# Nanobody design against a Streptomycetaceae acyl carrier protein

This site on a Streptomycetaceae acyl carrier protein posed a mixed chemical problem. Leucines, isoleucines and valines from its helices and an adjoining loop lay among aspartates and glutamates, so a binder had to cover a greasy surface beside charges that are costly to strip of water. All structures here were computed, and every effect on binding should be read as a prediction drawn from them, not a measurement.

Target sequence: MTDSATDLAVPETATDAAGAADVTDAAVDPELRGRALDGILLLLPRVLKRELPEIGENACLFDEVGLTSAATLELILELEDHLDVQIDVEGIDQDDLRSVGTLAGFVAGHVIAED

Starting nanobody (VHH): DVQLVESGGGLVQPGGSLRLSCAASGFTSSFGLMGWFRQAPGKEREFIGAIFSLLDPTFYAISEKGRFTISRDNSKNTLYLQMNSLRPEDTAVYYCAKHKSLRQLLKGEADYWGQGTLVTVSS

Modelled complex:
Amino acid sequence: MTDSATDLAVPETATDAAGAADVTDAAVDPELRGRALDGILLLLPRVLKRELPEIGENACLFDEVGLTSAATLELILELEDHLDVQIDVEGIDQDDLRSVGTLAGFVAGHVIAED
Amino acid sequence: DVQLVESGGGLVQPGGSLRLSCAASGFTSSFGLMGWFRQAPGKEREFIGAIFSLLDPTFYAISEKGRFTISRDNSKNTLYLQMNSLRPEDTAVYYCAKHKSLRQLLKGEADYWGQGTLVTVSS
């Protein structure tokens, strides 16, 4: 006759993400990403010293566009001037450098805050 | 935190060669952006070049082209500076440095500096 009501009543009703801020999505400024994307497309022919075919943001930087590692550093410097920002490159990896679009996202997410 | 320890300095005759090493240690997952500087007696610290840790590129000051080569060995977490055709004016303390910003590193700013290794070029 004894029945213990086990209170498993941490119901996950409040764990719905509907009320949680989407902080990671809000951390990347869409305007800055767009400016970075446009800047990369503008500057790539300049740093490579050649005309490029029409390329989209999914174009692979090394395998398709032909970006070299030395040109990558030059591109970052030119982007800093173009966007008037400083870019934190310490944590950059191969996934960030895969395509025009991934680099734009990296740039937008890694501007160094100026005080 | 990253520690940087230079080695390989010493006395060398003009026209000789020397290879400097910079051993990096710490909890970083990569080299990041590292560079070499030098400071001759009575002069300001001078940028030599930088390397981007995940790629093979080097970025050199124009005045040192042709004589100096920067390389790395990721298995040893070590950055190298190969110096050829050395001249007495290359006598200096050589430093490696690490910074997150390429522009600031080119201006001579760094988050981390090594202690330096002395290179003396004389007969």

Numbering is sequential along each chain and follows no antibody scheme. At the start, the binder's CDR2 lay against the hydrophobic surface around target L73, I76 and I92, while CDR3 reached from target L77 and E80 to the loop around V89. Each mutant was made from the running best, initially this design, and compared with it.

Mutant 1. The edits were D56L/K98N/S101Y/L102Y. Binder K98 had formed a salt bridge with target E90, and L102 had rested on target L73 and L77, while D56 and S101 made only glancing contact. The mutant ranked lower. The model could not place it reliably, but the removal of a charge pair and crowding by the tyrosines were plausible causes.

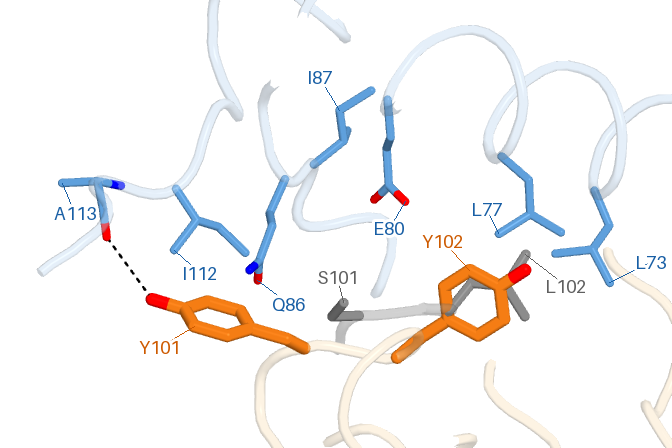
Binder edits L102Y and S101Y near target L73, L77 and Q86, with old side chains in gray, new ones in orange and target residues in blue. Only one of the repeated predictions is pictured each time, with dashes for its possible hydrogen bonds; the discussion ignores those that don't recur across predictions.

Mutant 2. F52V/F59Y/L106I changed the binder's hydrophobic face. F52 had sat among target T72, L73, I76, V89 and I92, with F59 on target L73 and L106 on target L77. The predicted effect was negative, and no dependable complex emerged. Valine probably could not fill the space left by the F52 ring, although the other edits may have contributed.

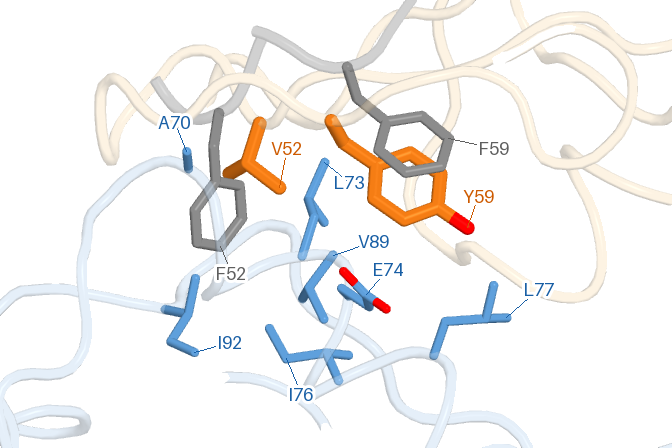
Binder edits F52V and F59Y beside target L73, I76, V89 and I92.

Mutant 3. F52P/S101N/L106V replaced the same central ring, the lightly engaged S101, and the leucine against target L77. By the model, this mutant was less likely to bind. Its placement was uncertain, but losing the phenyl ring was again a reasonable suspect, and proline may also have distorted CDR2.

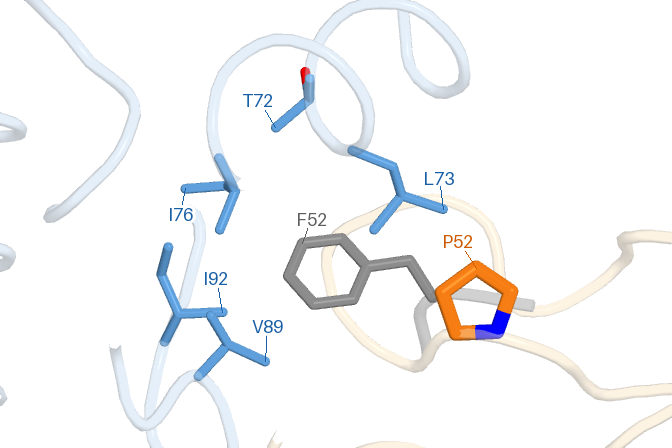
Binder edit F52P among target T72, L73, I76, V89 and I92.

Mutant 4. S53E/R103L altered a serine with no lasting contact and an arginine that had formed salt bridges with target E80 and D81 and a hydrogen bond to the target L77 backbone. The result was a predicted loss, with no well-defined binding geometry. Both edits made the binder more negative, which probably suited this acidic site poorly.

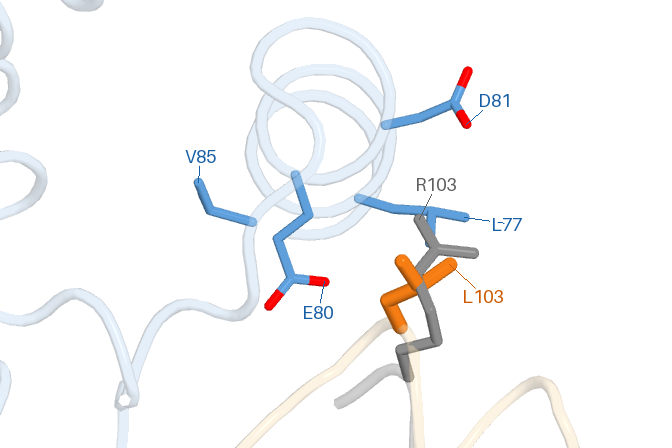
Binder edit R103L near target L77, E80 and D81.

Mutant 5. Before L54V/P57V/K100R, binder L54 had touched target D93 and P57 had grazed target S69. K100 had lain against target D88 and I112, its backbone hydrogen-bonded to that of target V89. The mutant ranked far higher and became the running best. V54 now reached target I92 and L97 as well as D93, V57 settled on S69, and R100 kept the lysine's contacts. Binder L55 shifted from target F62 to L97, while R103 lost its salt bridge to target E80 and Q104 its hydrogen bond to target Q86. Closer hydrophobic seating of CDR2 may have outweighed those losses, though no edit was tested alone.

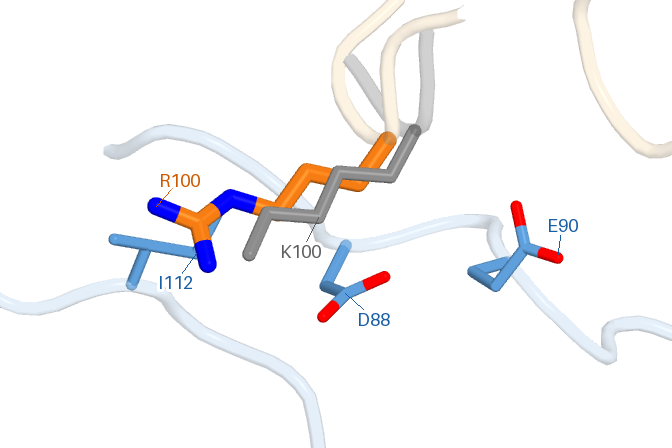
Binder edit K100R beside target D88, E90 and I112.

Mutant 6. L55V/F59T/L102H edited residues that had covered target S69, T72 and L97 (L55), L73 (F59), and L73 and L77 (L102). It was predicted to be strongly deleterious. V55 kept a backbone hydrogen bond to target S69 but fell short of L97, and T59 only brushed L73. H102 still met both target leucines, now with a more polar ring. Together the edits probably thinned the nonpolar cover over the target's helices.

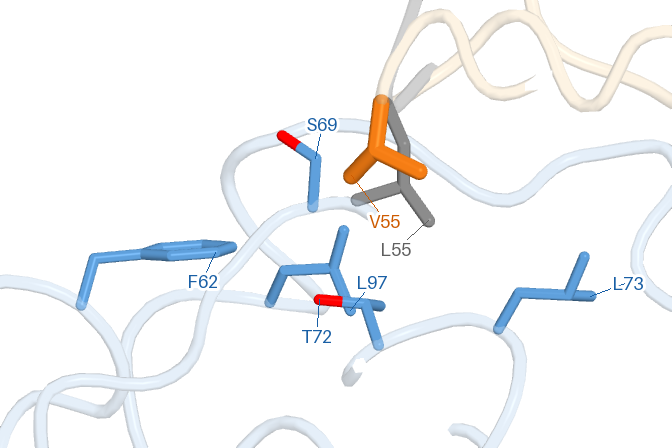
Binder edit L55V near target S69, T72, L73 and L97.

Mutant 7. H99F/R103Q replaced a histidine with no stable contact and an arginine that by now merely leaned on target E80. This was a predicted gain, and both edits were carried forward. Q103 made a backbone hydrogen bond to target E80 and lay against E80 and Q86, while F99 just skimmed target E90. Binder R100 gained a salt bridge with target D88, and S101 a hydrogen bond to target Q86, suggesting that CDR3 as a whole had found a closer fit.

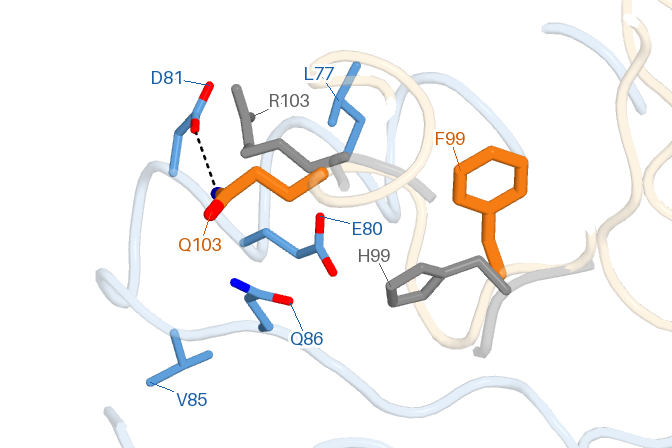
Binder edits R103Q and H99F, shown with target E80, D81 and Q86.

Mutant 8. F99I/R100I/Q103H edited the same stretch, where F99 had skimmed target E90, R100 had engaged target D88, V89 and I112, and Q103 had met target E80 and Q86. The mutant ranked far lower. I99 made no lasting contact, and I100 kept the backbone bond to V89 but lost the D88 salt bridge and the I112 contact. H103 added hydrogen bonds to target E80 and D81, so removing the long, basic side chain at 100 seemed the likeliest cause.

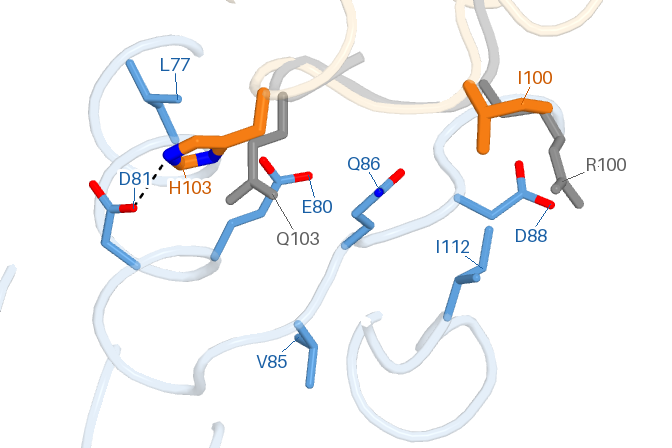
Binder edits Q103H and R100I near target E80, D81, D88 and I112.

Mutant 9. R100K/Q103N exchanged the arginine paired with target D88 and shortened the glutamine lying on target E80 and Q86. The change was predicted to be neutral, and the running best stood. K100 lacked the salt bridge but still touched target D88 and I112. N103 left Q86 and added a hydrogen bond to E80. Unless the edits offset each other, that salt bridge appeared dispensable when a long cation remained.

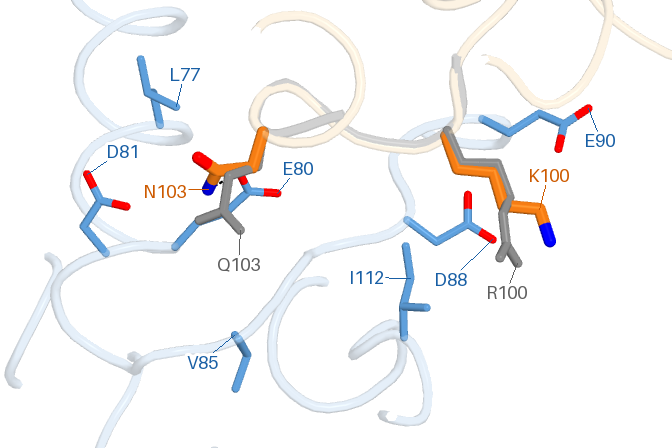
Binder edits R100K and Q103N alongside target E80, D88 and I112.

Mutant 10. The edits were S29Y/L55I/F59Y/S101T. Binder S29 had hydrogen-bonded to the target E90 backbone and S101 to target Q86; L55 had covered target S69, T72 and L73, and F59 had also met L73. The predicted effect was negative. Y29 lost steady contact, and I55 lost both L73 and the backbone bond to S69. Y59 and T101 kept their partners, but binder R100 slipped off target I112. The losses at 29 and 55 offered a possible explanation, with isoleucine's branching perhaps fitting less well than leucine's.

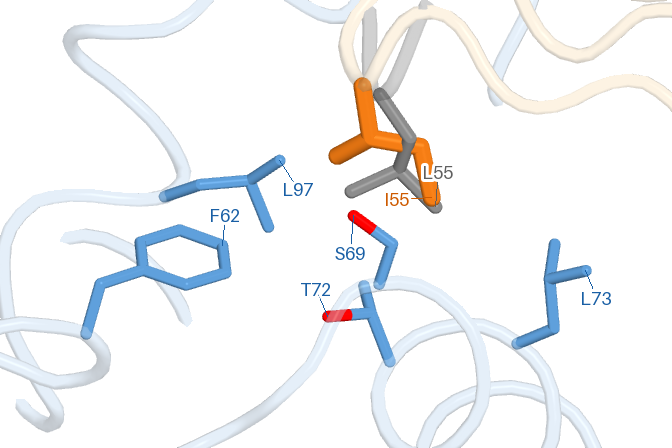
Binder edit L55I near target S69, T72 and L73, with the old binder laid onto the new pose.

Mutant 11. V54R/L102R/Q104L replaced the valine against target I92, D93 and L97, the leucine against target L73, I76 and L77, and a glutamine that scarcely reached target Q86. By the model, it was far less likely to bind. No trustworthy arrangement was found, but putting arginines into largely hydrophobic contacts probably cost more than the neighbouring acids could repay.

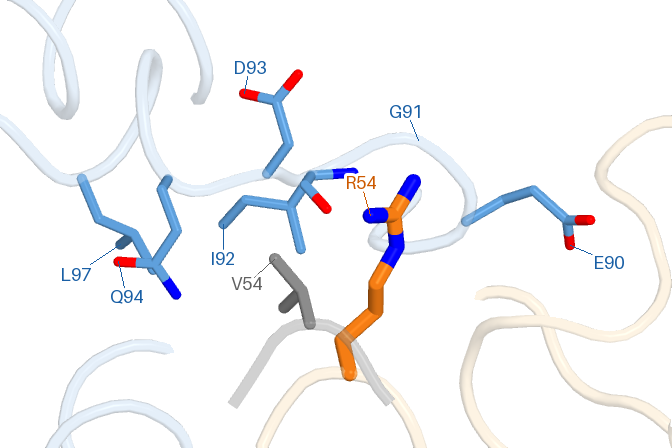
Binder edit V54R beside target I92, D93, Q94 and L97.

Mutant 12. V54N/R100K/Q103S changed that same valine, along with the residues engaging target D88 (R100) and target E80 and Q86 (Q103). It ranked lower. N54 hydrogen-bonded to the target I92 backbone but gave up the valine's packing, and binder L55 came away from target S69 and L73. K100 and S103 made contacts much like those in the neutral mutant 9, which pointed to the polar residue at 54 as the probable cause.

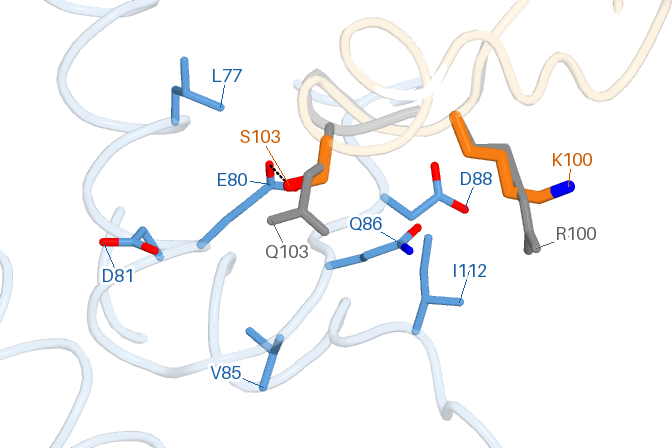
Binder edits R100K and Q103S near target E80, Q86, D88 and I112.

Mutant 13. S29H/S30G/Q104R/G108H edited the margins of the interface. Binder S29 had bonded to the target E90 backbone and Q104 had grazed target Q86, while S30 and G108 had no regular partner. It was predicted to be beneficial and became the running best. H29 lay against target E90 and G91, and R104 hydrogen-bonded to target Q86 while resting on Q86 and I112. G30 and H108 remained unengaged, so the broader contact at 29 and 104 was the simplest explanation.

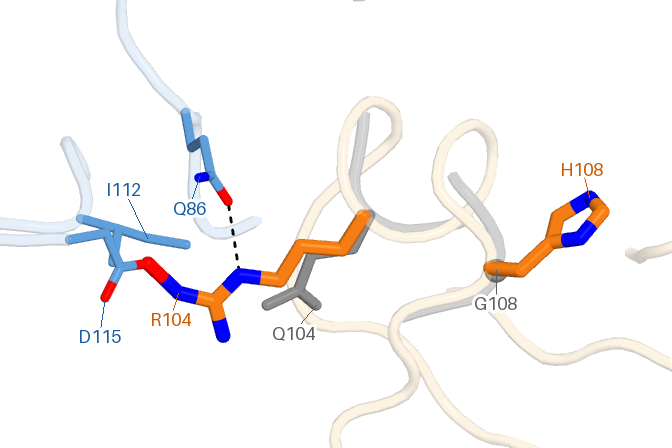
Binder edits Q104R and G108H, shown with target Q86, I112 and D115.

Mutant 14. R100E/L106Y reversed the charge paired with target D88 and enlarged the residue on target L77. A large predicted loss followed. E100 kept its backbone bond to target V89 and its contact with I112 but left D88, and Y106 found no stable partner. Binder H29 also lost target E90 and G91. Repulsion from the acidic loop was a likely cause, perhaps compounded by the lost L77 contact.

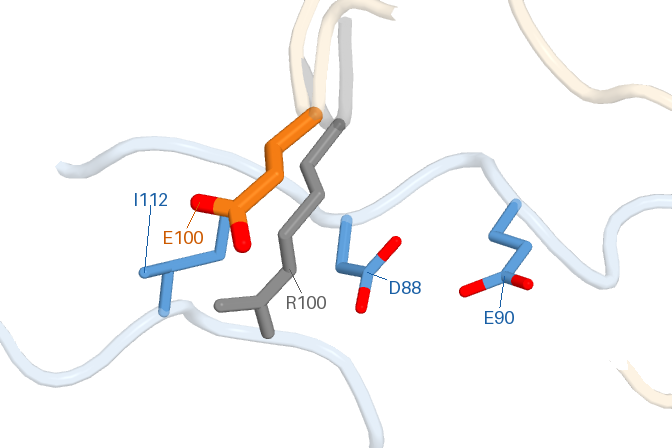
Binder edit R100E beside target D88, E90 and I112.

Mutant 15. L33I/S101T/R104M/L106V changed residues touching target V89 (L33), Q86 (S101), Q86 and I112 (R104), and L77 (L106). The mutant ranked lower. I33, T101 and V106 retained those partners, whereas M104 lost I112 and the hydrogen bond to Q86. That may have accounted for the result, although binder L55 also lost target L73 and its backbone bond to S69, for no obvious reason.

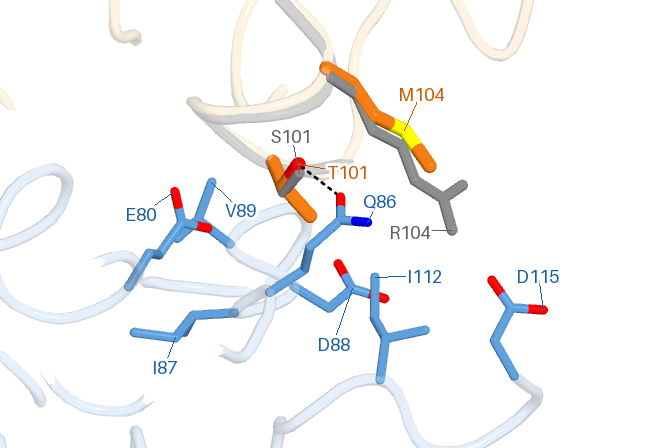
Binder edits S101T and R104M near target Q86, I87 and I112.

Mutant 16. F52W/V54N/L55H/Q103I replaced the CDR2 residues that together covered target L73, I76, V89, I92 and L97, plus the glutamine hydrogen-bonded to target E80 and the V85 backbone. The predicted effect was strongly negative, and the model settled on no reliable complex. A bulkier ring with polar neighbours may have disrupted the hydrophobic core, but the edits' effects could not be separated.

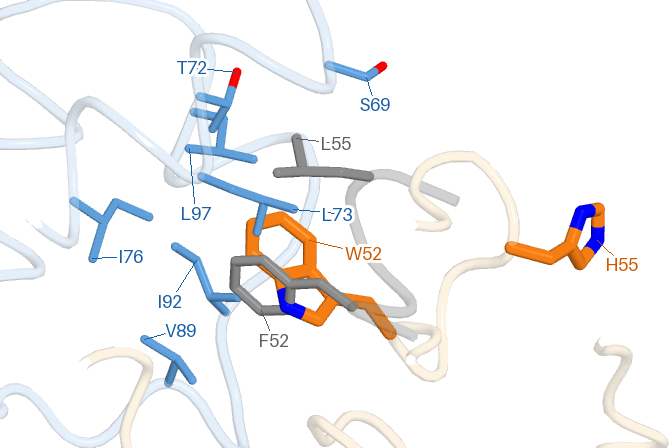
Binder edits F52W and L55H among target L73, I76, V89, I92 and L97.

The overall best was mutant 13, which carried S29H/S30G/L54V/P57V/H99F/K100R/R103Q/Q104R/G108H relative to the start. It ranked far higher than the starting design, and its interface was predicted with confidence.

Final sequence: DVQLVESGGGLVQPGGSLRLSCAASGFTHGFGLMGWFRQAPGKEREFIGAIFSVLDVTFYAISEKGRFTISRDNSKNTLYLQMNSLRPEDTAVYYCAKFRSLQRLLKHEADYWGQGTLVTVSS

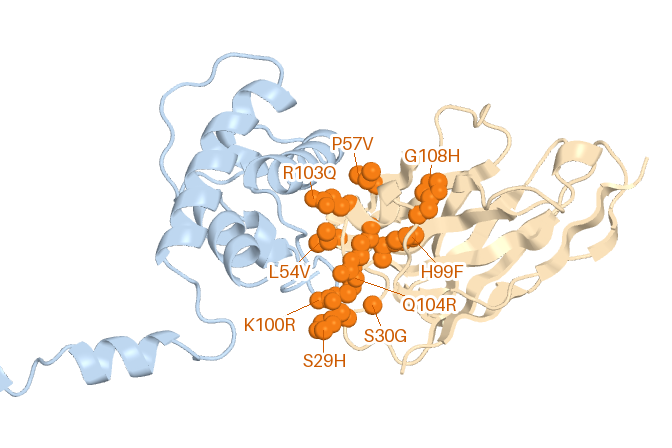
The whole final complex, with the target in pale blue, the binder in pale orange and side chains that differ from the start as orange spheres.

The predictions favored a hydrophobic core of binder F52, V54, L55 and F59 over target L73, I76, V89, I92 and L97, extended by binder L33 on target V89 and by L102 and L106 around target L77. At the rim they favored a long basic residue at binder 100, arginine or apparently lysine, lying along target D88 and I112 with its backbone bonded to V89. A neutral amide at binder 103 suited target E80, binder S101 and R104 supplied hydrogen bonds to target Q86, and binder H29 covered target E90 and G91.

The predictions disfavored mutants that replaced binder F52, put polar or charged residues at 54 or 102, shortened or rebranched L55, shrank F59, or placed an acidic or aliphatic residue at 100. Because every mutant combined edits, these preferences remained inferences. Acidic as the target was, positive charge appeared useful mainly along its loop from Q86 to E90, while its hydrophobic centre called for closely fitting nonpolar side chains.